Q: The target is a DUF4252 domain-containing protein from Flavobacteriaceae.

Target sequence: MKKIISLIAILFITINTTAQIKEVSIDSKKNTKKTVRISNINLLGNLIGQLNKESNKDFYSMSYKDFKNTDQSDIKTFAIGNKETVKQYRDIMLTMILNKTNEKTIELEGNTISFKRKSNSIETLITNKDGKTSKMKWITKKHINILFPANKLN

Starting nanobody, numbered sequentially along the chain: QVQLVETGGGLVQTGGSLRLSCKASGRTFSIPSMGWFRQAPGKERDFVAKISRSGSSTTYADSVKGRFTISRDNASNMVYLLMNNLKPEDTAVYYCAARTTILGLGYVPSDYNYWGQGTQVTVSS

Structure prediction before any mutation:
């Protein structure tokens, strides 16, 4: 019901009717939270990666099109953490490329993040707490530097 | 530097409950991932529970799952371990731990770079 969120419309005309959760604009609490795009890479209409930051909080997330389940255009997002965590996340991938490390697994906010390297590219598999998996497209060293720009993270 | 101080240990009968508290202080701008470990006499320091930086994800050792609850209050820089239905085998020194690196999965002591002094929990039969 947030029903009442359309209060102004209800006072005159109710076009959209409905039931309780909390809310969208009731989620009105969500309306005070803004995210800012730090960087992104799009190729042919597909979101390869987008680094987001909450505007009033030291908190970053990664959004991407799921390249494991290709029959829909779902955009997935996982939490990374504060700026220092973002820098560590970037450095894991760069170090894997530099040292030719084939695989690495970490855990961020309950998600398991598994990196695989092929040459100068990193593939990222994300497994959530429910065991559901999704995948970012392979990104090159150049893409990593675009997604995690030093001048915005230093 | 992060400093960690545990409180809330003590002597309790089998089946009883205790709540441990861990206060983090110092340079805590980066709210770290936190864990609880315990060390019984003559044994190694064993994993008990861990909680993510935001508090959104918790994980428990099998031996305490369903009896213990880890939680955190990031506004006060506190982490808690609520221990219910305590058993004699829960007797140990309990340590609060923090890590600022994301390398490792948080299950072993070497994953953590800050430690409290420990608080004794003794469960009598």
């Amino acid at each position: 019901m947030k029903k009442i969120i359309s209060l102004i419309a209800i006072l005159f005309i109710t076009i959209n009717t409905t039931a309780q959760i909390k809310e969208v604009s009731i989620d009105s609490k969500k309306n005070t939270k803004k995210t800012v795009r730090i960087s992104n890479i799009n190729l042919l209409g597909n979101l390869i990666g987008q680094l987001n930051k909450e505007s009033n909080k030291d908190f970053y997330s990664m959004s991407y099109k799921d390249f494991k389940n290709t029959d829909q255009s779902d955009i997935k997002t996982f939490a990374i953490g504060n700026k220092e965590t973002v820098k560590q996340y970037r450095d894991i991938m760069l170090t894997m490329i530099l040292n030719k490390t084939n695989e690495k697994t970490i855990e961020l906010e309950g998600n398991t993040i598994s990196f695989k390297r092929k040459s100068n590219s990193i593939e990222t598999l994300i497994t959530n707490k429910d065991g559901k998996t999704s995948k970012m497209k392979w990104i090159t060293k150049k893409h990593i530097n675009i997604l995690f720009p030093a001048n915005k993270l230093n | 530097q992060v400093q960690l101080v545990e409180t809330g240990g003590g002597l309790v009968q089998t089946g009883g409950s205790l709540r441990l508290s861990c206060k983090a202080s110092g340079r805590t701008f980066s709210i770290p991932s936190m864990g609880w470990f315990r060390q019984a006499p003559g044994k190694e320091r064993d994993f008990v529970a861990k909680i993510s930086r935001s508090g959104s994800s918790t994980t428990y050792a099998d031996s305490v799952k369903g009896r213990f609850t880890i939680s955190r209050d990031n506004a006060s820089n506190m982490v808690y371990l609520l221990m219910n239905n305590l058993k004699p085998e829960d007797t140990a020194v309990y340590y609060c731990a923090a890590r600022t690196t994301i390398l490792g999965l948080g299950y072993v002591p070497s994953d953590y770079n800050y430690w409290g002094q420990g608080t004794q929990v003794t469960v009598s039969s």

A: Every structure and binding outcome here comes from computation, not measurement.

Q: Is the variant with L to M at position 103 and L to I at position 105, both in the binder's CDR3, predicted to strengthen or weaken binding?

A: Predicted to weaken it. M103 keeps the leucine's contact with target I92 and adds target K104. I105 leaves target T105 and I106 for the charged E107, plausibly a poorer partner for a hydrophobic side chain. Neither mutation can be blamed alone, and the starting sequence remains the working design.

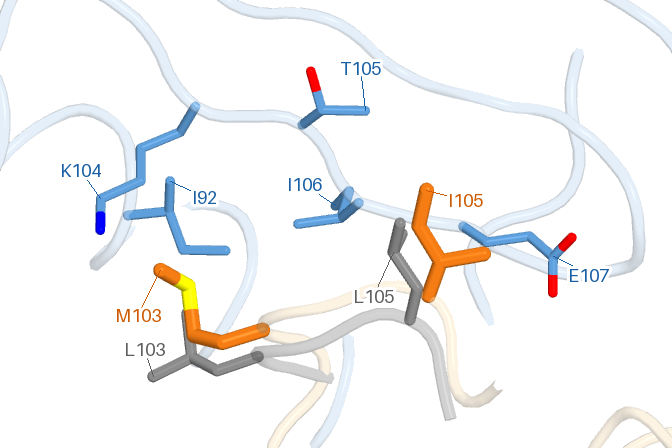
L to M at position 103 and L to I at position 105 near target I92, I106 and E107, with old side chains gray, new ones orange and target residues blue. In every panel, a dashed line is a polar contact in that particular model; the text goes by what most predictions agree on, which may be fewer bonds.

Q: Is predicted binding lower or higher after I to P at position 102 with L to G at position 105?

A: Much lower, so both are dropped. In the working design, CDR3's I102 nestles among target T85, Q88, Y89, I92, I106 and L108, and its backbone hydrogen-bonds to Q88. The variant cannot be placed on the target reliably, so it has no contacts to interpret. Stiffening the loop at one point while removing a side chain at another may disturb its shape.

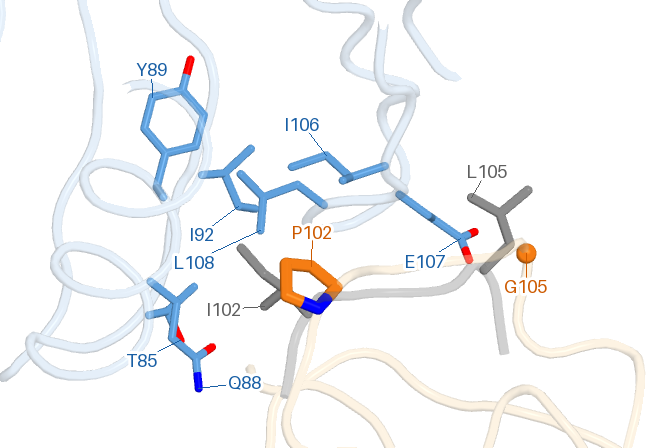
I to P at position 102 and L to G at position 105, with target Q88, I92, I106 and L108.

Q: Is S to N at position 57, in CDR2, a neutral change for predicted binding?

A: Yes, neutral. The serine rests against target E109. The longer asparagine hydrogen-bonds to E109 and K129 and touches G110, but binder S56 loses its own bond to E109. The gains and loss may cancel, and S57 stays.

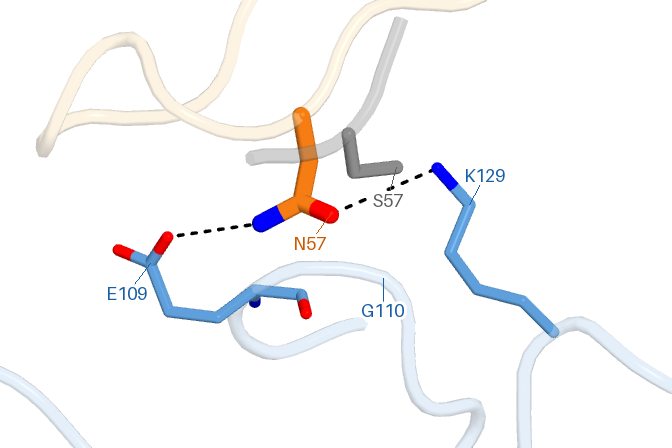
S to N at position 57, with target E109, G110 and K129.

Q: Is K in place of S at position 56 predicted to strengthen or weaken binding?

A: Neither; predicted binding stays about the same. This CDR2 serine hydrogen-bonds to target E109 and, through its backbone, to K129. Lysine only grazes K129 and forms no salt bridge with E109. The serine is kept, though its bonds appear dispensable.

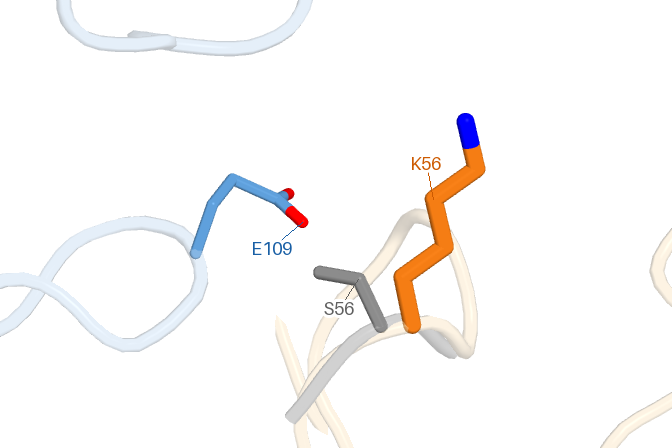
S to K at position 56, with target E109.

Q: Is predicted binding lower or higher after F to S at position 29, in CDR1?

A: Higher. The phenylalanine has no stable contact with the target, whereas S29 hydrogen-bonds through its backbone to N82 in a target loop. Since the bond comes from the main chain, replacing phenylalanine may help by letting CDR1 settle differently. S29 joins the working design.

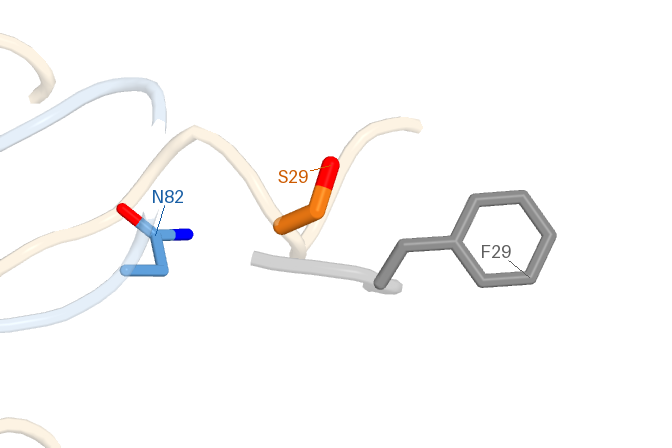
F to S at position 29, with target N82.

Q: Is L to T at position 105 expected to be neutral?

A: No, it's predicted to be detrimental. The binder's leucine lies against T105 and I106 on a target strand, while the shorter, more polar threonine only brushes target T105 and E107. Lost hydrophobic packing is a likely cost in this setting, and the leucine stays.

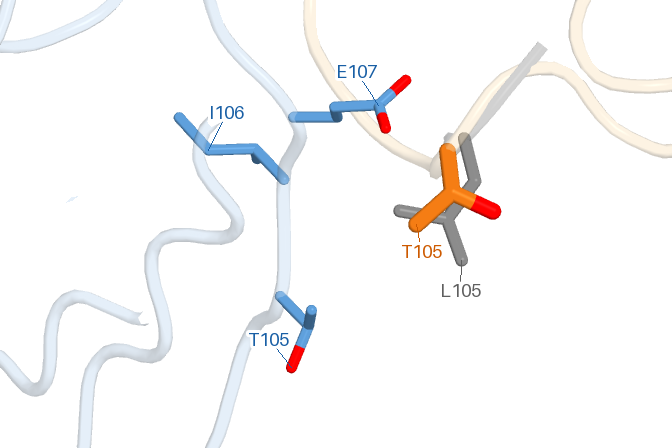
L to T at position 105, with target T105, I106 and E107.

Q: Does S to A at position 54, in CDR2, strengthen or weaken predicted binding?

A: Neither; it stays about the same. S54 bonds to target E109 through both hydroxyl and backbone. Alanine keeps only the backbone bond, suggesting that this hydroxyl can be spared. The working design is unchanged.

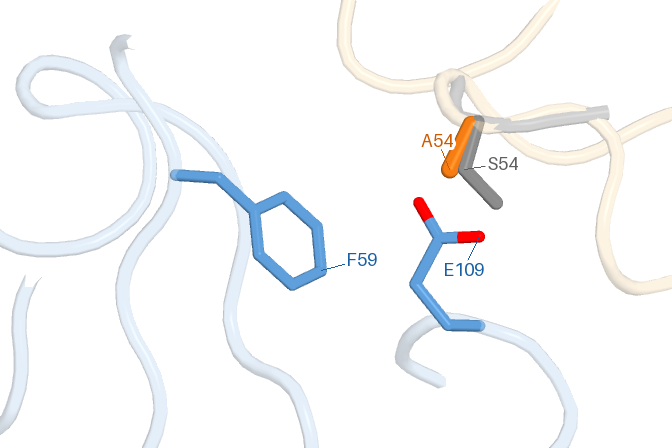
S to A at position 54 near target F59 and E109, with the old binder laid onto the new pose.

Q: Is modelled binding lower or higher after P to V at position 32, in CDR1?

A: Higher, and V32 is carried forward. Proline skims target T85, valine skims T85 and Q88, and binder I102 loses its packing against T85. These contacts don't explain the gain, though removing proline's backbone constraint might let the loop sit more comfortably.

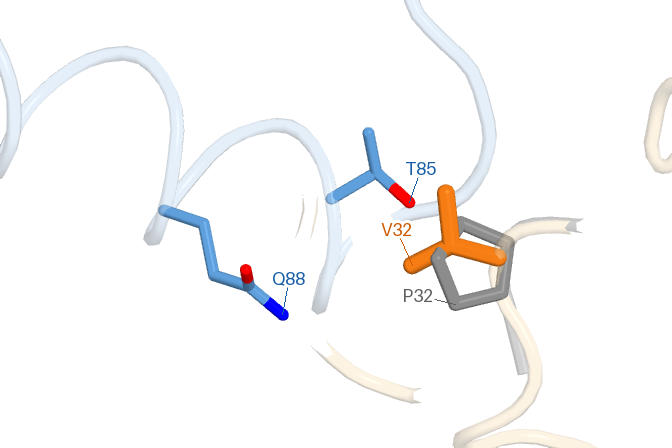
P to V at position 32, with target T85 and Q88.

Q: Is T to N at position 101, in CDR3, predicted to be neutral?

A: Yes, neutral. In the current working design, the threonine makes only glancing contact with target Q88, and asparagine does likewise. Binder S30 loses a backbone bond to target E84, and binder I102 loses contact with target I106, at no evident cost. T101 stays.

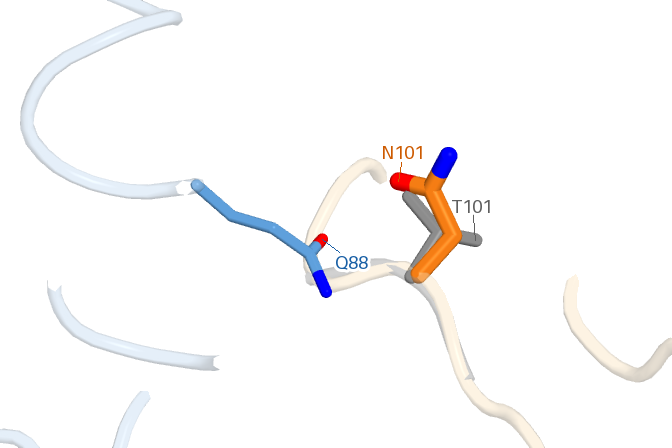
T to N at position 101, with target Q88.

Q: Is the S to G variant at position 54 predicted to strengthen or weaken binding?

A: Predicted to weaken it, so S54 remains. Glycine keeps the backbone bond to target E109 and loses the hydroxyl bond, just as alanine does without penalty. The contacts therefore don't account for the difference. Glycine's extra flexibility may leave CDR2 less ready to hold E109.

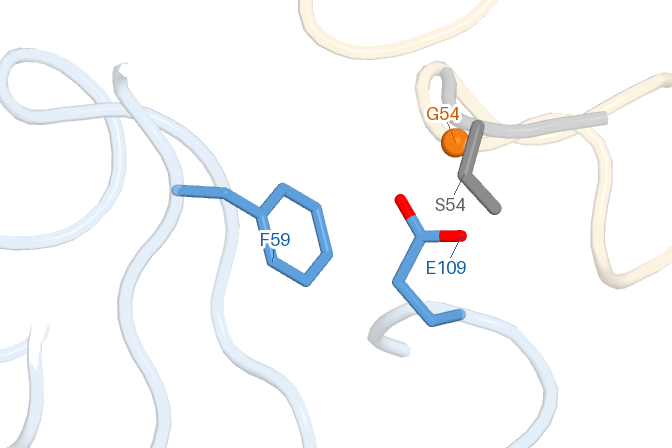
S to G at position 54, with target F59 and E109.

Q: Is predicted binding lower or higher after S to R at position 30, in CDR1?

A: Neither; essentially the same. The serine's backbone bonds to target E84. Arginine could in principle pair with that acid, but it hardly reaches it, and binder R27 loses its salt bridge to E84. The added charge brings no apparent benefit and is not kept.

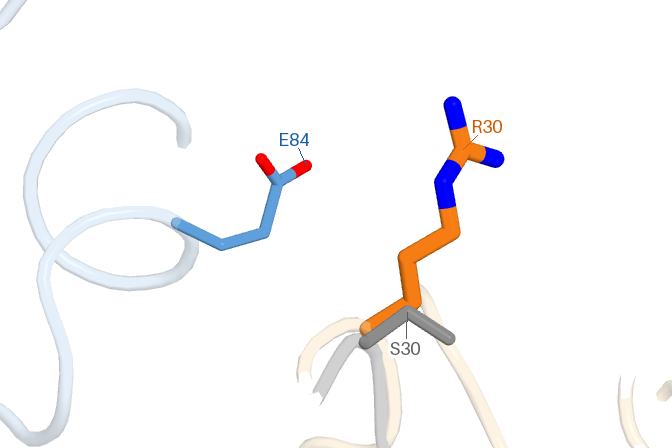
S to R at position 30, with target E84.

Q: Is S to H at position 29 neutral in the predictions?

A: Yes, neutral. Histidine preserves the backbone bond to target N82, although the salt bridge from binder R27 to target E84 disappears. A ring evidently fits here, so small size alone is unlikely to explain serine's advantage over phenylalanine. S29 stays.

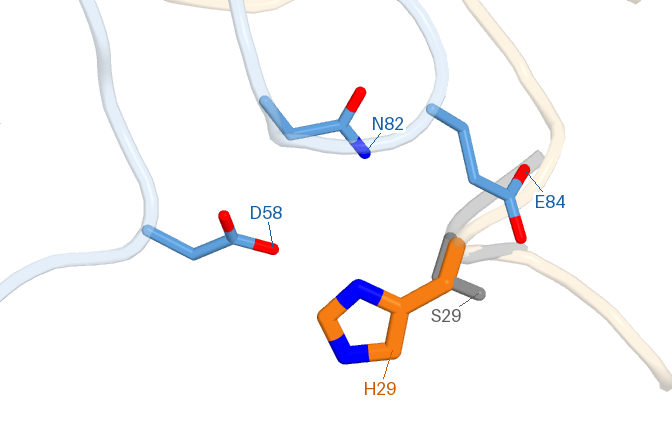
S to H at position 29, with target D58, N82 and E84.

Q: Does S to A at both positions 52 and 54 strengthen or weaken predicted binding?

A: It weakens it greatly, and the serines stay. Both CDR2 hydroxyl bonds to target E109 vanish. A52 still touches E109, and A54 keeps its backbone bond while meeting target F59 and G81. Elsewhere the binder gains contacts with target N82, T85 and G110, but its R27 and S30 let go of E84.

Alanine at 54 alone is tolerated in an earlier working design, so the loss points to S52, or to E109 needing a hydroxyl from at least one of these positions. Enclosing a carboxylate without enough hydrogen-bond donors is generally costly.

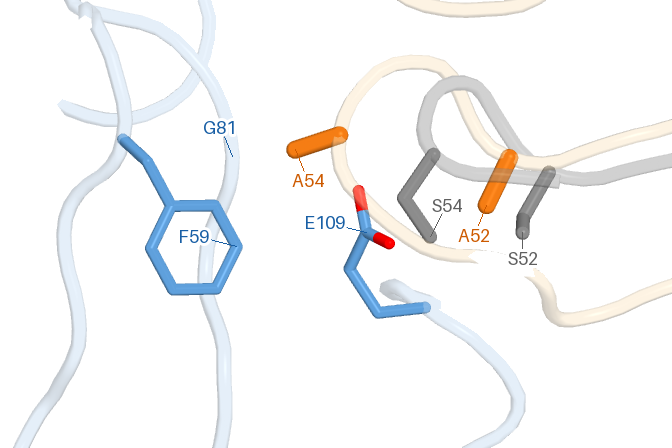
S to A at positions 52 and 54, with target F59, G81 and E109.

Q: Is expected binding lower or higher after S to H at position 57?

A: Neither; essentially the same. The serine now lies at the fringe of target E109, G110 and K129, while histidine sits more closely against E109 and G110. As with asparagine, more contact yields no predicted gain, so S57 is retained.

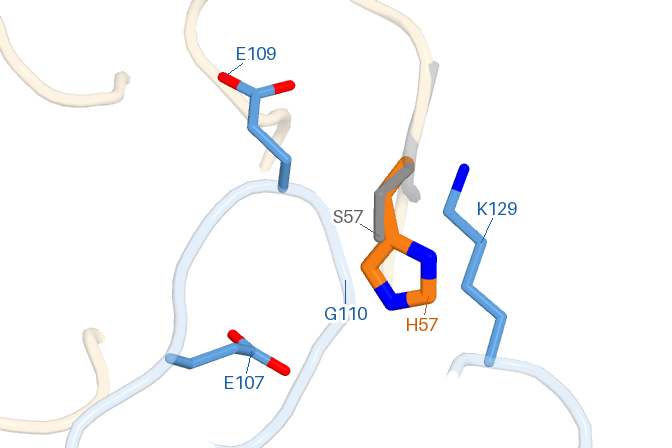
S to H at position 57, with target E107, E109, G110 and K129.

Q: Is S to F at position 54 a neutral change for predicted binding?

A: Yes, neutral. The hydroxyl bond to target E109 goes, but the backbone bond survives and the ring lies against target K57, F59, G81 and E109. Binder R53 and S56 also gain hydrogen bonds to E109. There seems to be room for bulk here without any reward for it, and S54 stays.

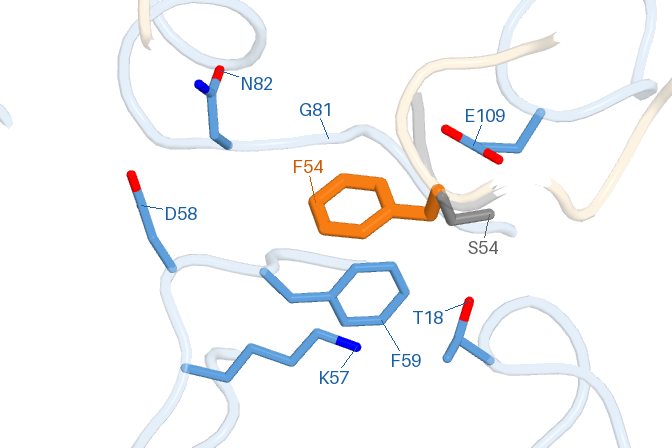
S to F at position 54, with target K57, F59, G81 and E109.

Q: Are S to N at position 29 and K to R at position 50 together predicted to strengthen or weaken binding?

A: Predicted to weaken it. N29 keeps the backbone bond to target N82, and R50 in CDR2 keeps the lysine's salt bridge to target E107. The contacts offer no explanation, and neither mutation is isolated. Both are left out.

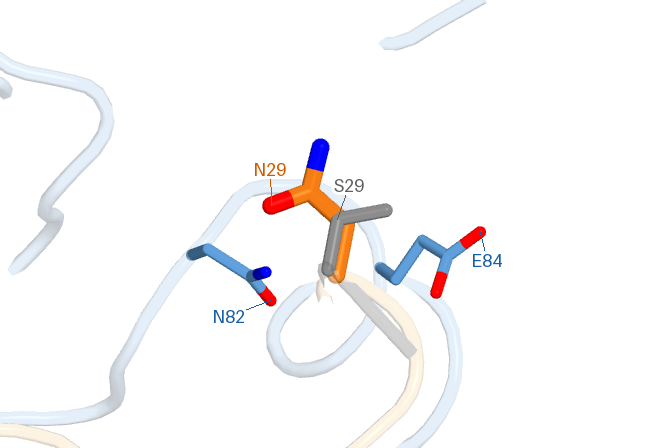
S to N at position 29, with target N82 and E84.

Q: Is predicted binding lower or higher after I to P at position 102 with L to T at position 105?

A: Higher, and both enter the working design. P102 keeps the isoleucine's packing against target Q88, I92, I106 and L108, gives up Y89 and the backbone bond to Q88, and forms a main-chain bond with target E107. Binder T105 loses the leucine's packing and only grazes E107. Meanwhile, binder R99 gains a salt bridge to E107 and a bond to its backbone, and binder S29 bonds to target E84 as S30 releases it.

CDR3 may be settling into a closer fit along the target strand. Threonine at 105 alone, and proline at 102 paired with glycine at 105, both lower predicted binding in earlier designs. The gain therefore seems to depend on the combination, and perhaps on the CDR1 mutations now present.

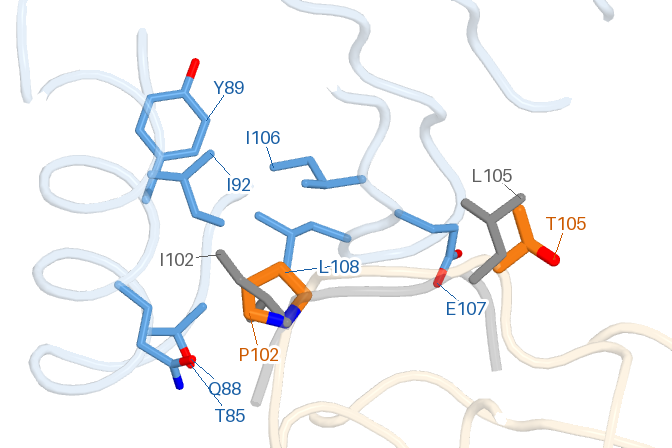
I to P at position 102 and L to T at position 105, with target Q88, I92, I106, E107 and L108.

Q: Is L to T at position 103 with G to L at position 104 expected to be neutral?

A: No, it's predicted to be detrimental, and neither is kept. T103 still contacts target I92 and adds K104. Binder G104 makes a main-chain bond with target E107, which L104 reduces to a faint touch. Glycine may permit a backbone shape that leucine resists, though the mutation at 103 could also contribute.

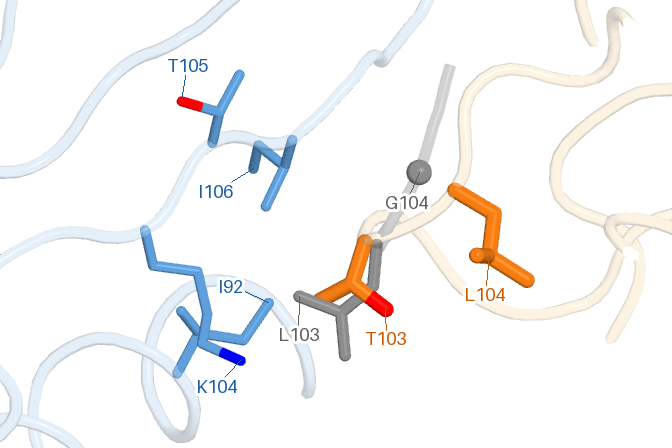
L to T at position 103 and G to L at position 104, with target I92, K104, T105 and I106.

Q: Which design comes out best overall?

A: The one with F to S at position 29, P to V at position 32, I to P at position 102 and L to T at position 105. Its predicted binding is far better than the start's, and its interface is modelled with confidence.

Final sequence: QVQLVETGGGLVQTGGSLRLSCKASGRTSSIVSMGWFRQAPGKERDFVAKISRSGSSTTYADSVKGRFTISRDNASNMVYLLMNNLKPEDTAVYYCAARTTPLGTGYVPSDYNYWGQGTQVTVSS

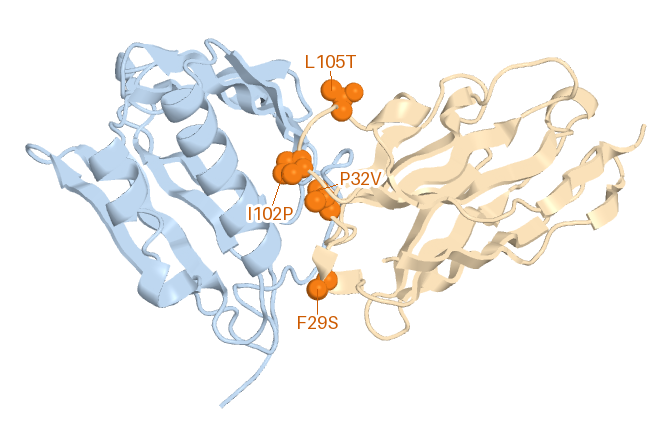
The whole final complex, with the target pale blue, the binder pale orange and side chains that differ from the start as orange spheres.

Q: What does this target want from a binder?

A: The predictions favor a CDR3 with nonpolar side chains against the patch formed by target Q88, I92, I106 and L108. Binder P102 covers it, L103 rests on I92, and the T100 backbone bonds to Q88. Target E107 takes main-chain bonds from binder P102 and G104, and salt bridges from the basic K50 and R99.

In CDR2, they favor hydroxyl donors for target E109, especially S52, with serine, alanine or phenylalanine acceptable at 54. In CDR1, they favor valine at 32 and serine or histidine at 29, whose backbone reaches target N82. The binder's R27 and S29 also engage target E84. Binder positions 30, 56, 57 and 101 tolerate the substitutions tried but gain nothing.

The predictions argue against removing the hydroxyls at 52 and 54 together, against glycine at 54, and against replacing L103 and G104 together. They also favor treating 102 and 105 as a pair, since threonine at 105 appears in a better design only alongside proline at 102.